# Mutating a minibinder against UPF0301 protein HKN07_01270

The target is UPF0301 protein HKN07_01270 from an Acidimicrobiia bacterium.

Target sequence: MAESYRGRLLVAQPGMEDPNFARTVVLIVEHNADGTLGVVLNRPSMVAVDDVLEDWSAVAGEPPVVFVGGPVQPEVGICLARFVATDDVTLERVVGEYAIADLSRPPSEQGIMADARFFSGYSGWETAQLEWELALDSWFIVEATDADLNTRHPADLWRTVLRRQEASLAFYADFPDDPGSN

Starting binder: RPPLFRFEVSDEGRELLDEVEEEARRDDDDDDDESFELLASKKILIKWYLGRTDDEEAVREARRRLRRLR

Structure prediction before any mutation:
């Protein structure tokens, strides 16, 4: 099997026209024989975590809002949290200290977590579909950092990720395709 | 890893979702990015707030919170 893309970023190429994905940065949370699951990191909503998940507001990162993770099953919630300490030896980290937290249990029962992100819905690819989209130049695929998951500036994330890449990719970060934005 | 958490709204929550979708269709404001984000935000609020309770007091509170979204 080819290397797993779990924990990597999909960065929408500038020609991406799908409104669900244009200018997005997607974290791959799962990548296996059944397909790929990801969450869009840079589409915050207006919904404060404190308004919908009171018990979780103390562990939320900035901005403390629910993000739109993708178009699939918007009734599903996914939480990625930085686990500073945990006694769960089965915890599977995605990037650095970040792992999926269990929204059905109080956060205090899962260890010490911080900088949590909450996603409504997710992005899905069927078996081989992601590889096909990569071959068609829909996405750049790059390494993630903890800072990407915890960005205080989601509107800047797409350009920030591209700018730190090798020159051929960093070039795209300087394209002015939306002059009213950063 | 834990299974994905699903917010499941009552019939009252579903009715409220239908209301906000209908209101968005009638709105002829041309600020497409703001309109898309606002509708998505209203839906998240309804699903996540009411997906953990289905009593009438919660629905009234959800309506109050929807009016405050900007």
């Amino acid at each position: 099997m080819a290397e797993s893309y779990r924990g990597r970023l999909l960065v929408a190429q500038p020609g991406m026209e799908d409104p669900n994905f244009a200018r997005t940065v997607v974290l791959i949370v799962e990548h296996n024989a059944d397909g790929t699951l990801g969450v869009v990191l840079n589409r915050p909503s207006m919904v404060a975590v404190d308004d919908v998940l009171e018990d979780w507001s103390a562990v939320a990162g900035e901005p403390p809002v629910v993000f739109v993770g993708g178009p699939v099953q918007p009734e599903v919630g996914i939480c990625l949290a930085r686990f500073v300490a945990t006694d769960d030896v089965t915890l599977e980290r995605v990037v650095g200290e970040y792992a999926i937290a269990d929204l059905s249990r109080p956060p205090s029962e899962q260890g010490i977590m911080a900088d949590a992100r909450f996603f409504s819905g997710y992005s899905g690819w069927e078996t081989a579909q992601l590889e096909w989209e990569l071959a068609l130049d829909s996405w750049f695929i790059v390494e993630a950092t903890d800072a990407d998951l915890n960005t205080r500036h989601p509107a800047d994330l797409w350009r920030t990720v591209l700018r730190r890449q090798e020159a051929s990719l960093a070039f795209y970060a300087d394209f002015p395709d939306d002059p009213g934005s950063n | 890893r834990p299974p994905l958490f699903r917010f499941e709204v009552s019939d009252e929550g579903r009715e409220l979702l239908d209301e906000v979708e209908e209101e968005a269709r009638r709105d002829d404001d041309d600020d497409d990015d703001e309109s898309f984000e606002l509708l998505a935000s209203k839906k998240i609020l309804i699903k996540w707030y009411l997906g953990r309770t289905d009593d009438e007091e919660a629905v009234r509170e959800a309506r109050r919170r929807l009016r405050r979204l900007r």

All structures and binding changes here are computed predictions, and none has been checked by measurement.

## W48F

Q: What's the predicted verdict on W48F: tighter, looser, or the same binding?

A: About the same, so the starting design remains the parent. W48, on the binder's second helix, fills a largely hydrophobic pocket formed by target V52, L53, V66, G77, F118, F119 and S120. Phenylalanine keeps V52, L53, V66 and S120, while binder F7 picks up target G77. A smaller nonpolar ring appears to be enough.

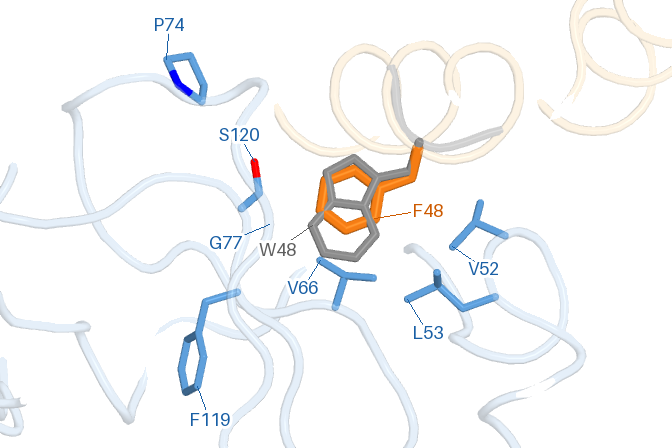
W48F beside target V52, L53, V66 and S120, with the old side chain gray, the new one orange and target residues blue. Only one of the repeated predictions is pictured each time, with dashes for its possible hydrogen bonds; the text follows the consensus of the predictions, so the two can differ.

## P2I, L4A, E37M, R65N

Q: How is modelled binding affected by P2I, L4A, E37M and R65N?

A: Very negatively. In the binder's N-terminal loop, I2 adds target V29, E30 and L37 to its I100 contact, but A4 only grazes the V76 and I78 that leucine rested on. M37 moves from target M46 to R43 and V68. On the third helix, N65 loses arginine's hydrogen bond to the target D51 backbone. That loss may matter, though no mutation is isolated.

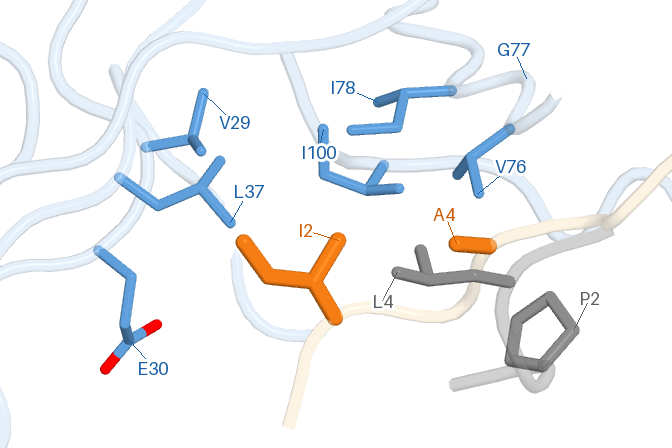
P2I and L4A near target V29, V76, I78 and I100, with the old binder overlaid on the new pose.

## R1V, L4W, F5L, S41Y

Q: If we make R1V, L4W, F5L and S41Y, do we lose predicted affinity?

A: Yes, it falls sharply, and no reliable pose emerges. In the parent, binder F5 lies against target L103 and S104 and pairs backbones with G77, while binder S41 hydrogen-bonds to the target M46 backbone. Bulky rings at 4 and 41 could crowd these sites, but that is a guess.

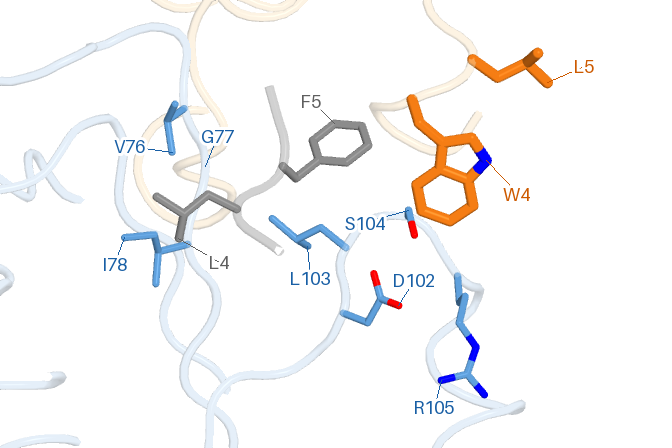
L4W and F5L near target V76, I78 and L103, with the variant overlaid on the parent's pose.

## R1E, E37G, L38F, W48I

Q: Do R1E, E37G, L38F and W48I make predicted binding tighter, looser, or the same?

A: Much looser, with no dependable placement for the binder. The parent's E37 and L38 both lean on target M46. Glycine may weaken their helix, and isoleucine at 48 may fill the hydrophobic pocket less well than a ring. These effects can't be separated.

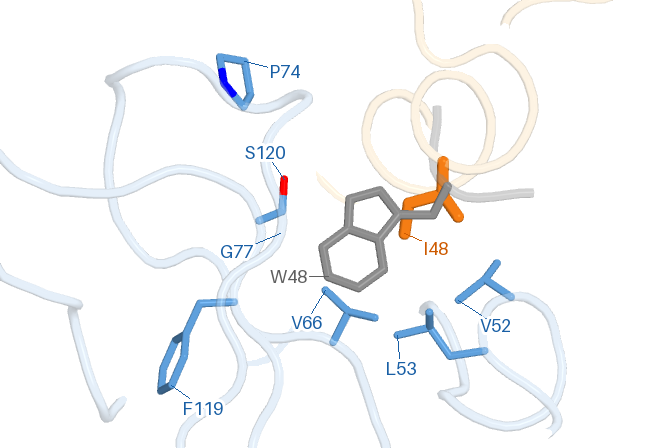
W48I with target V52, L53, V66 and F119.

## L4G, F7V, E37N, K47I

Q: What do L4G, F7V, E37N and K47I do to computed binding?

A: Very little, and the parent stays. G4 gives up most of leucine's contact with target V76 and I78. V7 keeps the backbone hydrogen bond to target E75, which needs no particular side chain. N37 hydrogen-bonds to the target P44 backbone, and I47 adds target P74 to its E75 contact. Gains may offset losses, but a large residue at binder position 4 seems dispensable here.

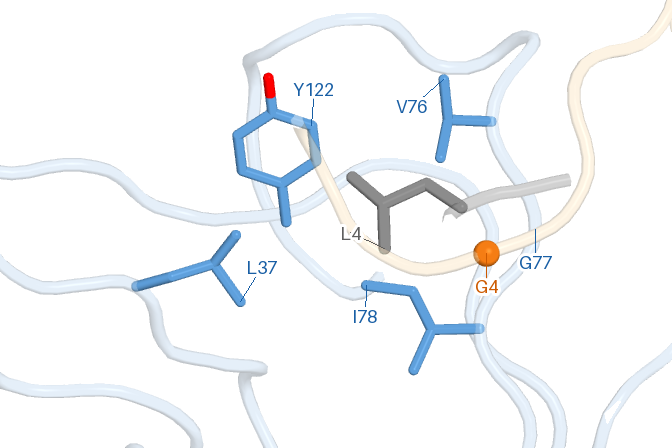
L4G beside target V76, G77 and I78.

## P2A

Q: Does P2A cost us predicted affinity?

A: No, affinity is about level, and the parent is unchanged. Alanine touches target I100 as proline does and adds a backbone hydrogen bond to target E30. Unlike proline, it has a backbone NH to donate, but the new bond brings no clear benefit.

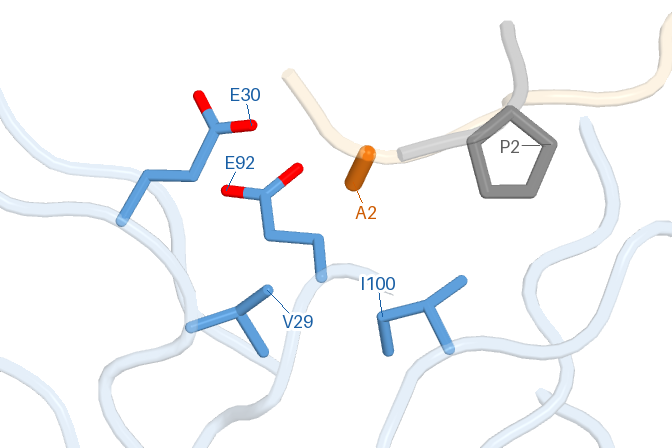
P2A near target E30 and I100, with the old binder overlaid on the new pose.

## F7Y, E37L, W48Y, Y49L

Q: What's the predicted verdict on F7Y, E37L, W48Y and Y49L?

A: Far looser. Y7 keeps its backbone bond to target E75, L37 comes off target M46, and position 49 only skims the target before and after. Y48 retains just target V52 and L53 from tryptophan's pocket. Since phenylalanine is tolerated there, tyrosine's hydroxyl may be awkward to bury, though the other mutations could be responsible.

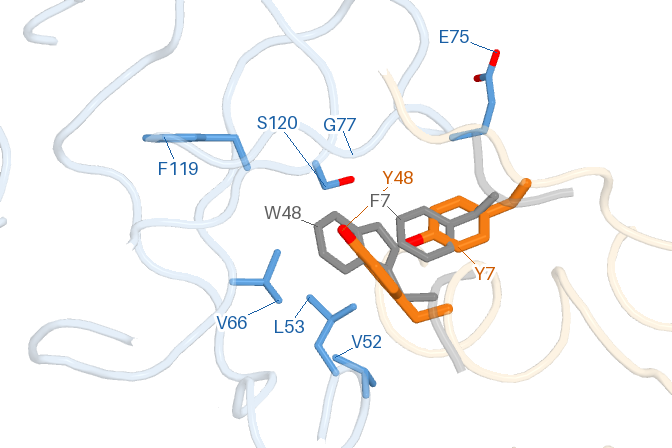
W48Y and F7Y with target V52, L53, V66 and E75.

## I44A

Q: How is modelled binding affected by I44A?

A: Very negatively, and the model no longer settles on a pose. Binder I44 sits a helical turn from W48 and fits against target V47, V66 and S120. Alanine's methyl group probably leaves a gap in this hydrophobic patch. As a single mutation, it shows that the parent depends on I44.

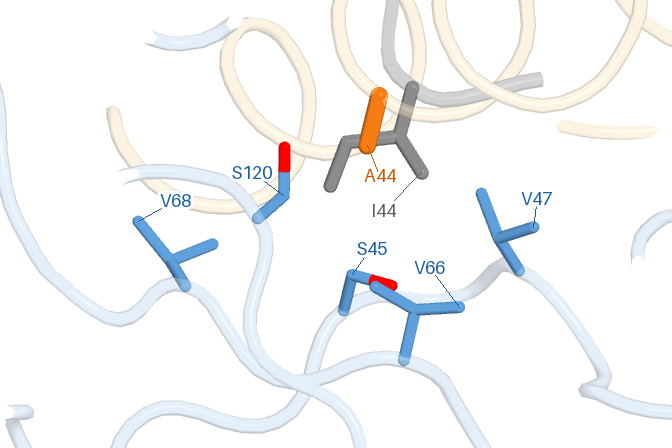
I44A facing target V47, V66 and S120.

## Y49N

Q: If we make Y49N, do we lose predicted affinity?

A: Yes, a great deal. Both tyrosine and asparagine only brush target D51 and V52. Elsewhere, binder R6 and R52 lose their packing against target E75 and L53, while binder R65 gains some against D51. These shifts don't readily explain the drop. Tyrosine may support the binder's own fold, which asparagine, a poor helix former, could unsettle.

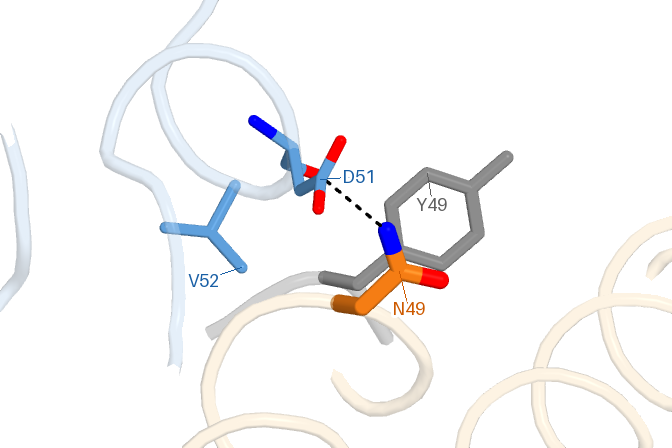
Y49N near target D51 and V52.

## E37M

Q: Is binding predicted to be tighter, looser, or the same with E37M?

A: Essentially the same, so the parent holds. Methionine trades glutamate's contact with target M46 for R43 and V68. Binder F36 also reaches target P19, and binder K47 reaches target P74. The flexible, nonpolar side chain finds a new resting place without a net gain.

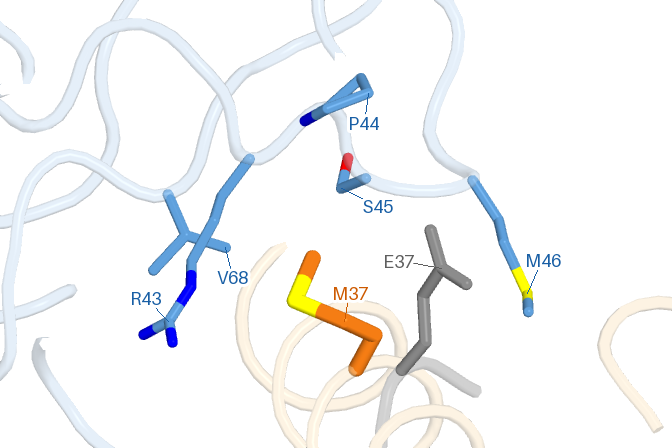
E37M among target R43, M46 and V68.

## P2I, E37F, S41E, D54N

Q: How does computed binding respond to P2I, E37F, S41E and D54N?

A: Very badly. I2 again spreads over target V29, E30, L37 and I100. E41 keeps serine's bond to the target M46 backbone and adds S45, but F37 finds no stable partner and binder L38 loses M46. Position 54 stays clear of the target. Weaker packing around M46 is one possible cause.

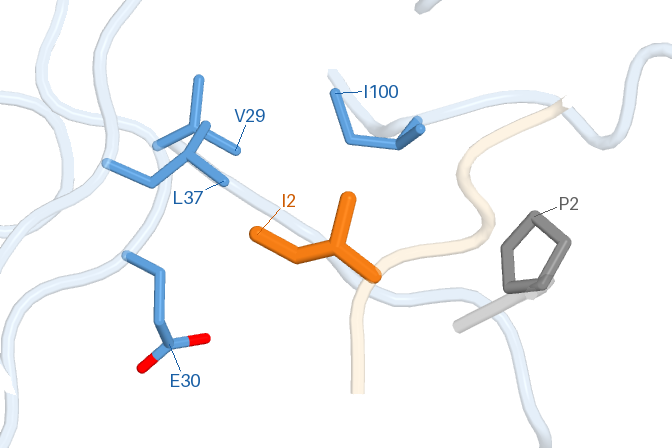
P2I with target V29, E30, L37 and I100, with the old binder overlaid on the new pose.

## E37I, S41Q, L45F, R70M

Q: Do E37I, S41Q, L45F and R70M lower predicted affinity?

A: Yes, steeply. F45 sits more firmly on target V47 and V52 than leucine does, and Q41 keeps the bond to the target M46 backbone. However, I37 and M70 make no lasting contact, and binder L38 and L69 both lose M46. As with S41E, a longer residue at 41 may push its neighbors away, though it is never changed alone.

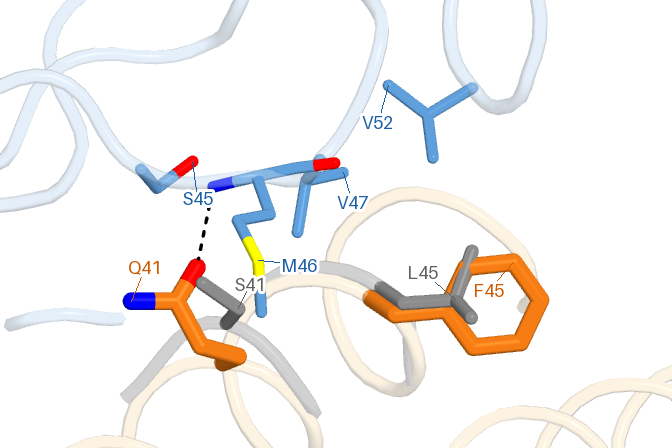
S41Q and L45F against target S45, M46, V47 and V52.

## K47Y

Q: What's the predicted verdict on K47Y: tighter, looser, or the same?

A: Tighter, and this variant becomes the parent. Lysine rests on target E75, whereas tyrosine covers both P74 and E75. Aromatic rings stack well on proline, which may explain the gain, since the earlier variants reaching P74 with lysine or isoleucine don't improve. Binder R6 shifts its packing from target E75 to V76, and binder R52 leaves target L53. Y49N shares those losses, so they are a poor guide to the outcome.

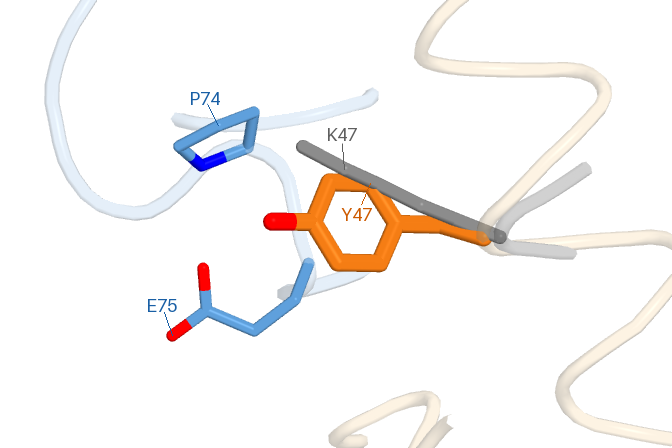
K47Y against target P74 and E75.

## R1S, L4M, F36R, E37M

Q: How is modelled binding affected by R1S, L4M, F36R and E37M?

A: Positively, and all four join Y47 in the new parent. M4 keeps leucine's contacts with target V76 and I78 and extends to L37 and Y122, plausibly because a flexible chain can follow this hydrophobic surface. R36 touches target P19 where phenylalanine touched R43, and M37 leaves target M46 for R43, P44, S45 and V68. Position 1 remains peripheral. E37M alone was neutral in the starting design, and no single mutation can be credited here.

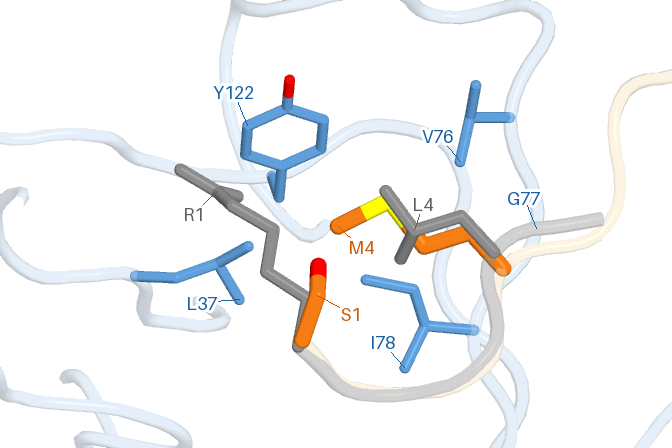
L4M and R1S, shown with target L37, V76, I78 and Y122.

## M4I, F7N, S41I, W48N

Q: If we make M4I, F7N, S41I and W48N, do we lose predicted affinity?

A: Yes, heavily, and no trustworthy pose remains. W48N replaces the ring in the hydrophobic pocket with a small polar amide, and S41I removes the hydroxyl beside the target M46 backbone. Either could hurt, as could altering binder M4 and F7, which lie against target V76 and E75 respectively.

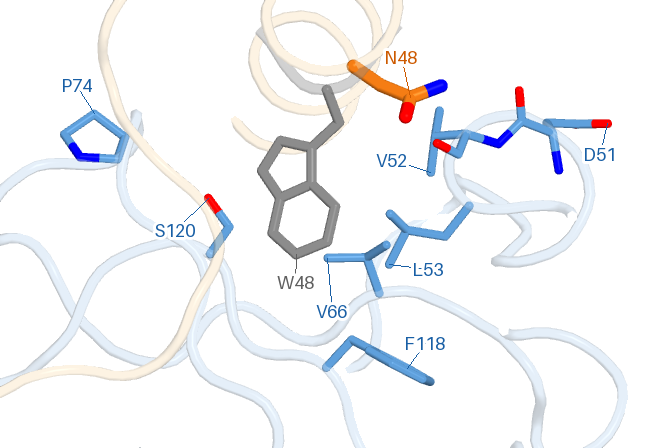
W48N near target V52, L53, V66 and F118, with the variant overlaid on the parent's pose.

## F5M, L38N, K43Q, I44A

Q: Do F5M, L38N, K43Q and I44A leave predicted binding tighter, looser, or the same?

A: Looser. M5 keeps the backbone bond to target G77 and the L103 contact but loses S104. N38 lets go of target M46, Q43 loses a faint contact with target P74, and A44 hardly reaches target V47, V66 and S120. The drop is milder than for I44A alone, perhaps because this parent has more support elsewhere.

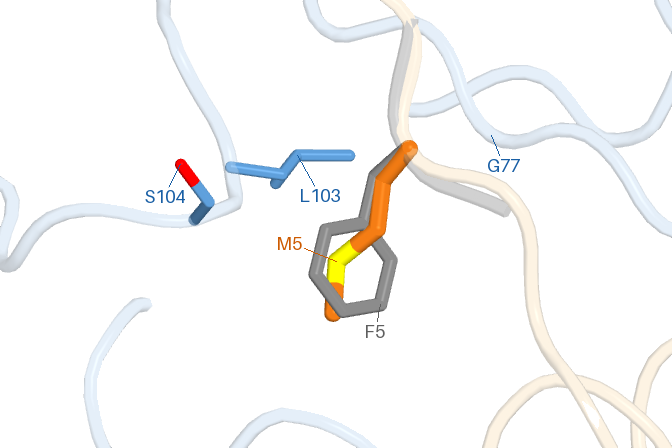
F5M beside target G77, L103 and S104.

## S1D, Y47Q, R52E, R65Y

Q: What happens to computed binding with S1D, Y47Q, R52E and R65Y?

A: It suffers badly, and the binder's placement becomes uncertain. Y47Q removes the ring on target P74, and R65Y replaces the arginine bonded to the target D51 backbone. R52E puts a negative charge where the parent has a salt bridge to target D55. Repulsion is plausible but not tested separately.

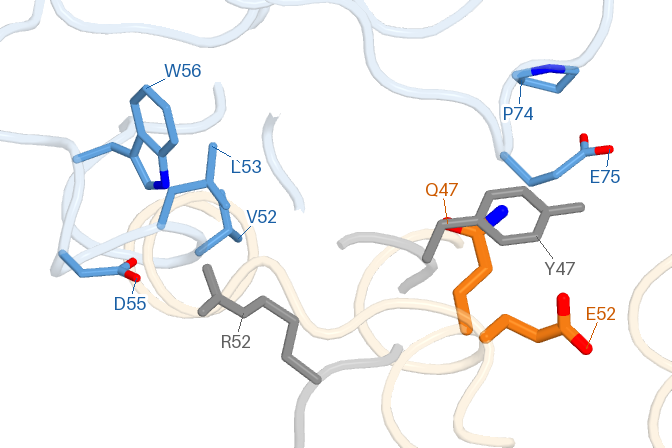
R52E and Y47Q near target D55, P74 and E75, with the variant overlaid on the parent's pose.

## F7L, L38F, I44L, R52M

Q: Do we give up predicted affinity with F7L, L38F, I44L and R52M?

A: Yes, a lot. L7 and F38 preserve the contacts with target E75 and M46. L44 keeps target S120 but loses V47 and V66, hinting that isoleucine's shape matters as well as its hydrophobicity. M52 still touches target L53 but cannot form the salt bridge to D55. Either loss could contribute.

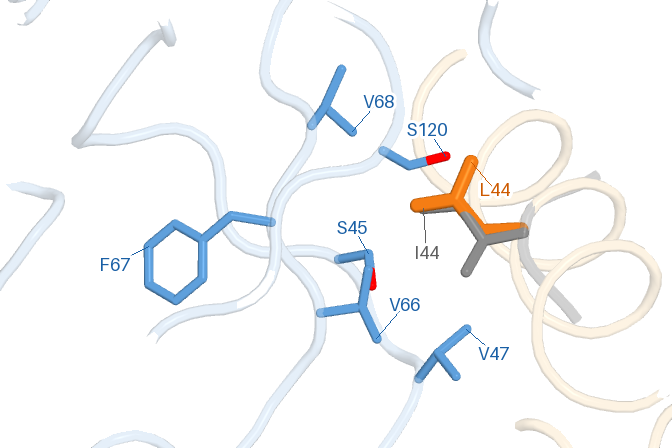
I44L with target V47, V66 and S120.

## What this target wants

The best design carries R1S, L4M, F36R, E37M and K47Y. It is predicted to bind better than the start, with a confidently modelled interface.

Final binder: SPPMFRFEVSDEGRELLDEVEEEARRDDDDDDDESRMLLASKKILIYWYLGRTDDEEAVREARRRLRRLR

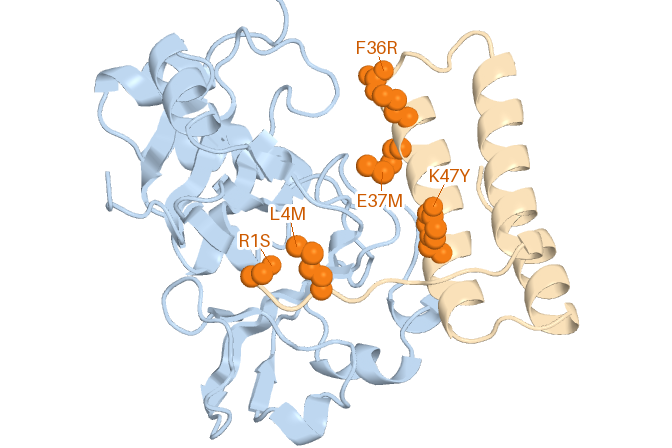
The final complex, with the target pale blue, the binder pale orange and side chains that differ from the start as orange spheres.

The predictions favor a hydrophobic center on the binder's second helix: isoleucine at 44 against target V47 and V66, and tryptophan or phenylalanine at 48 in the pocket around target V52, L53 and V66. They also favor tyrosine at 47 over target P74 and E75, and keeping binder Y49 despite its slight contact. Alanine at 44 and asparagine at 49 are the clearest things to avoid.

The binder's N-terminal loop pairs its backbone with target G77 and E75 through positions 5 and 7, and binder R6 forms a salt bridge to E75. Methionines at 4 and 37 broaden the nonpolar contact, though their benefit appears only in a group that includes S1 and R36.

More tentatively, the predictions favor binder L38 and a small S41 beside target M46, with binder R52 and R65 facing target D55 and the D51 backbone. Larger residues at 41, polar or nonaromatic residues at 48, and replacements for R52 or R65 appear only in variants predicted to bind much worse, always alongside other mutations.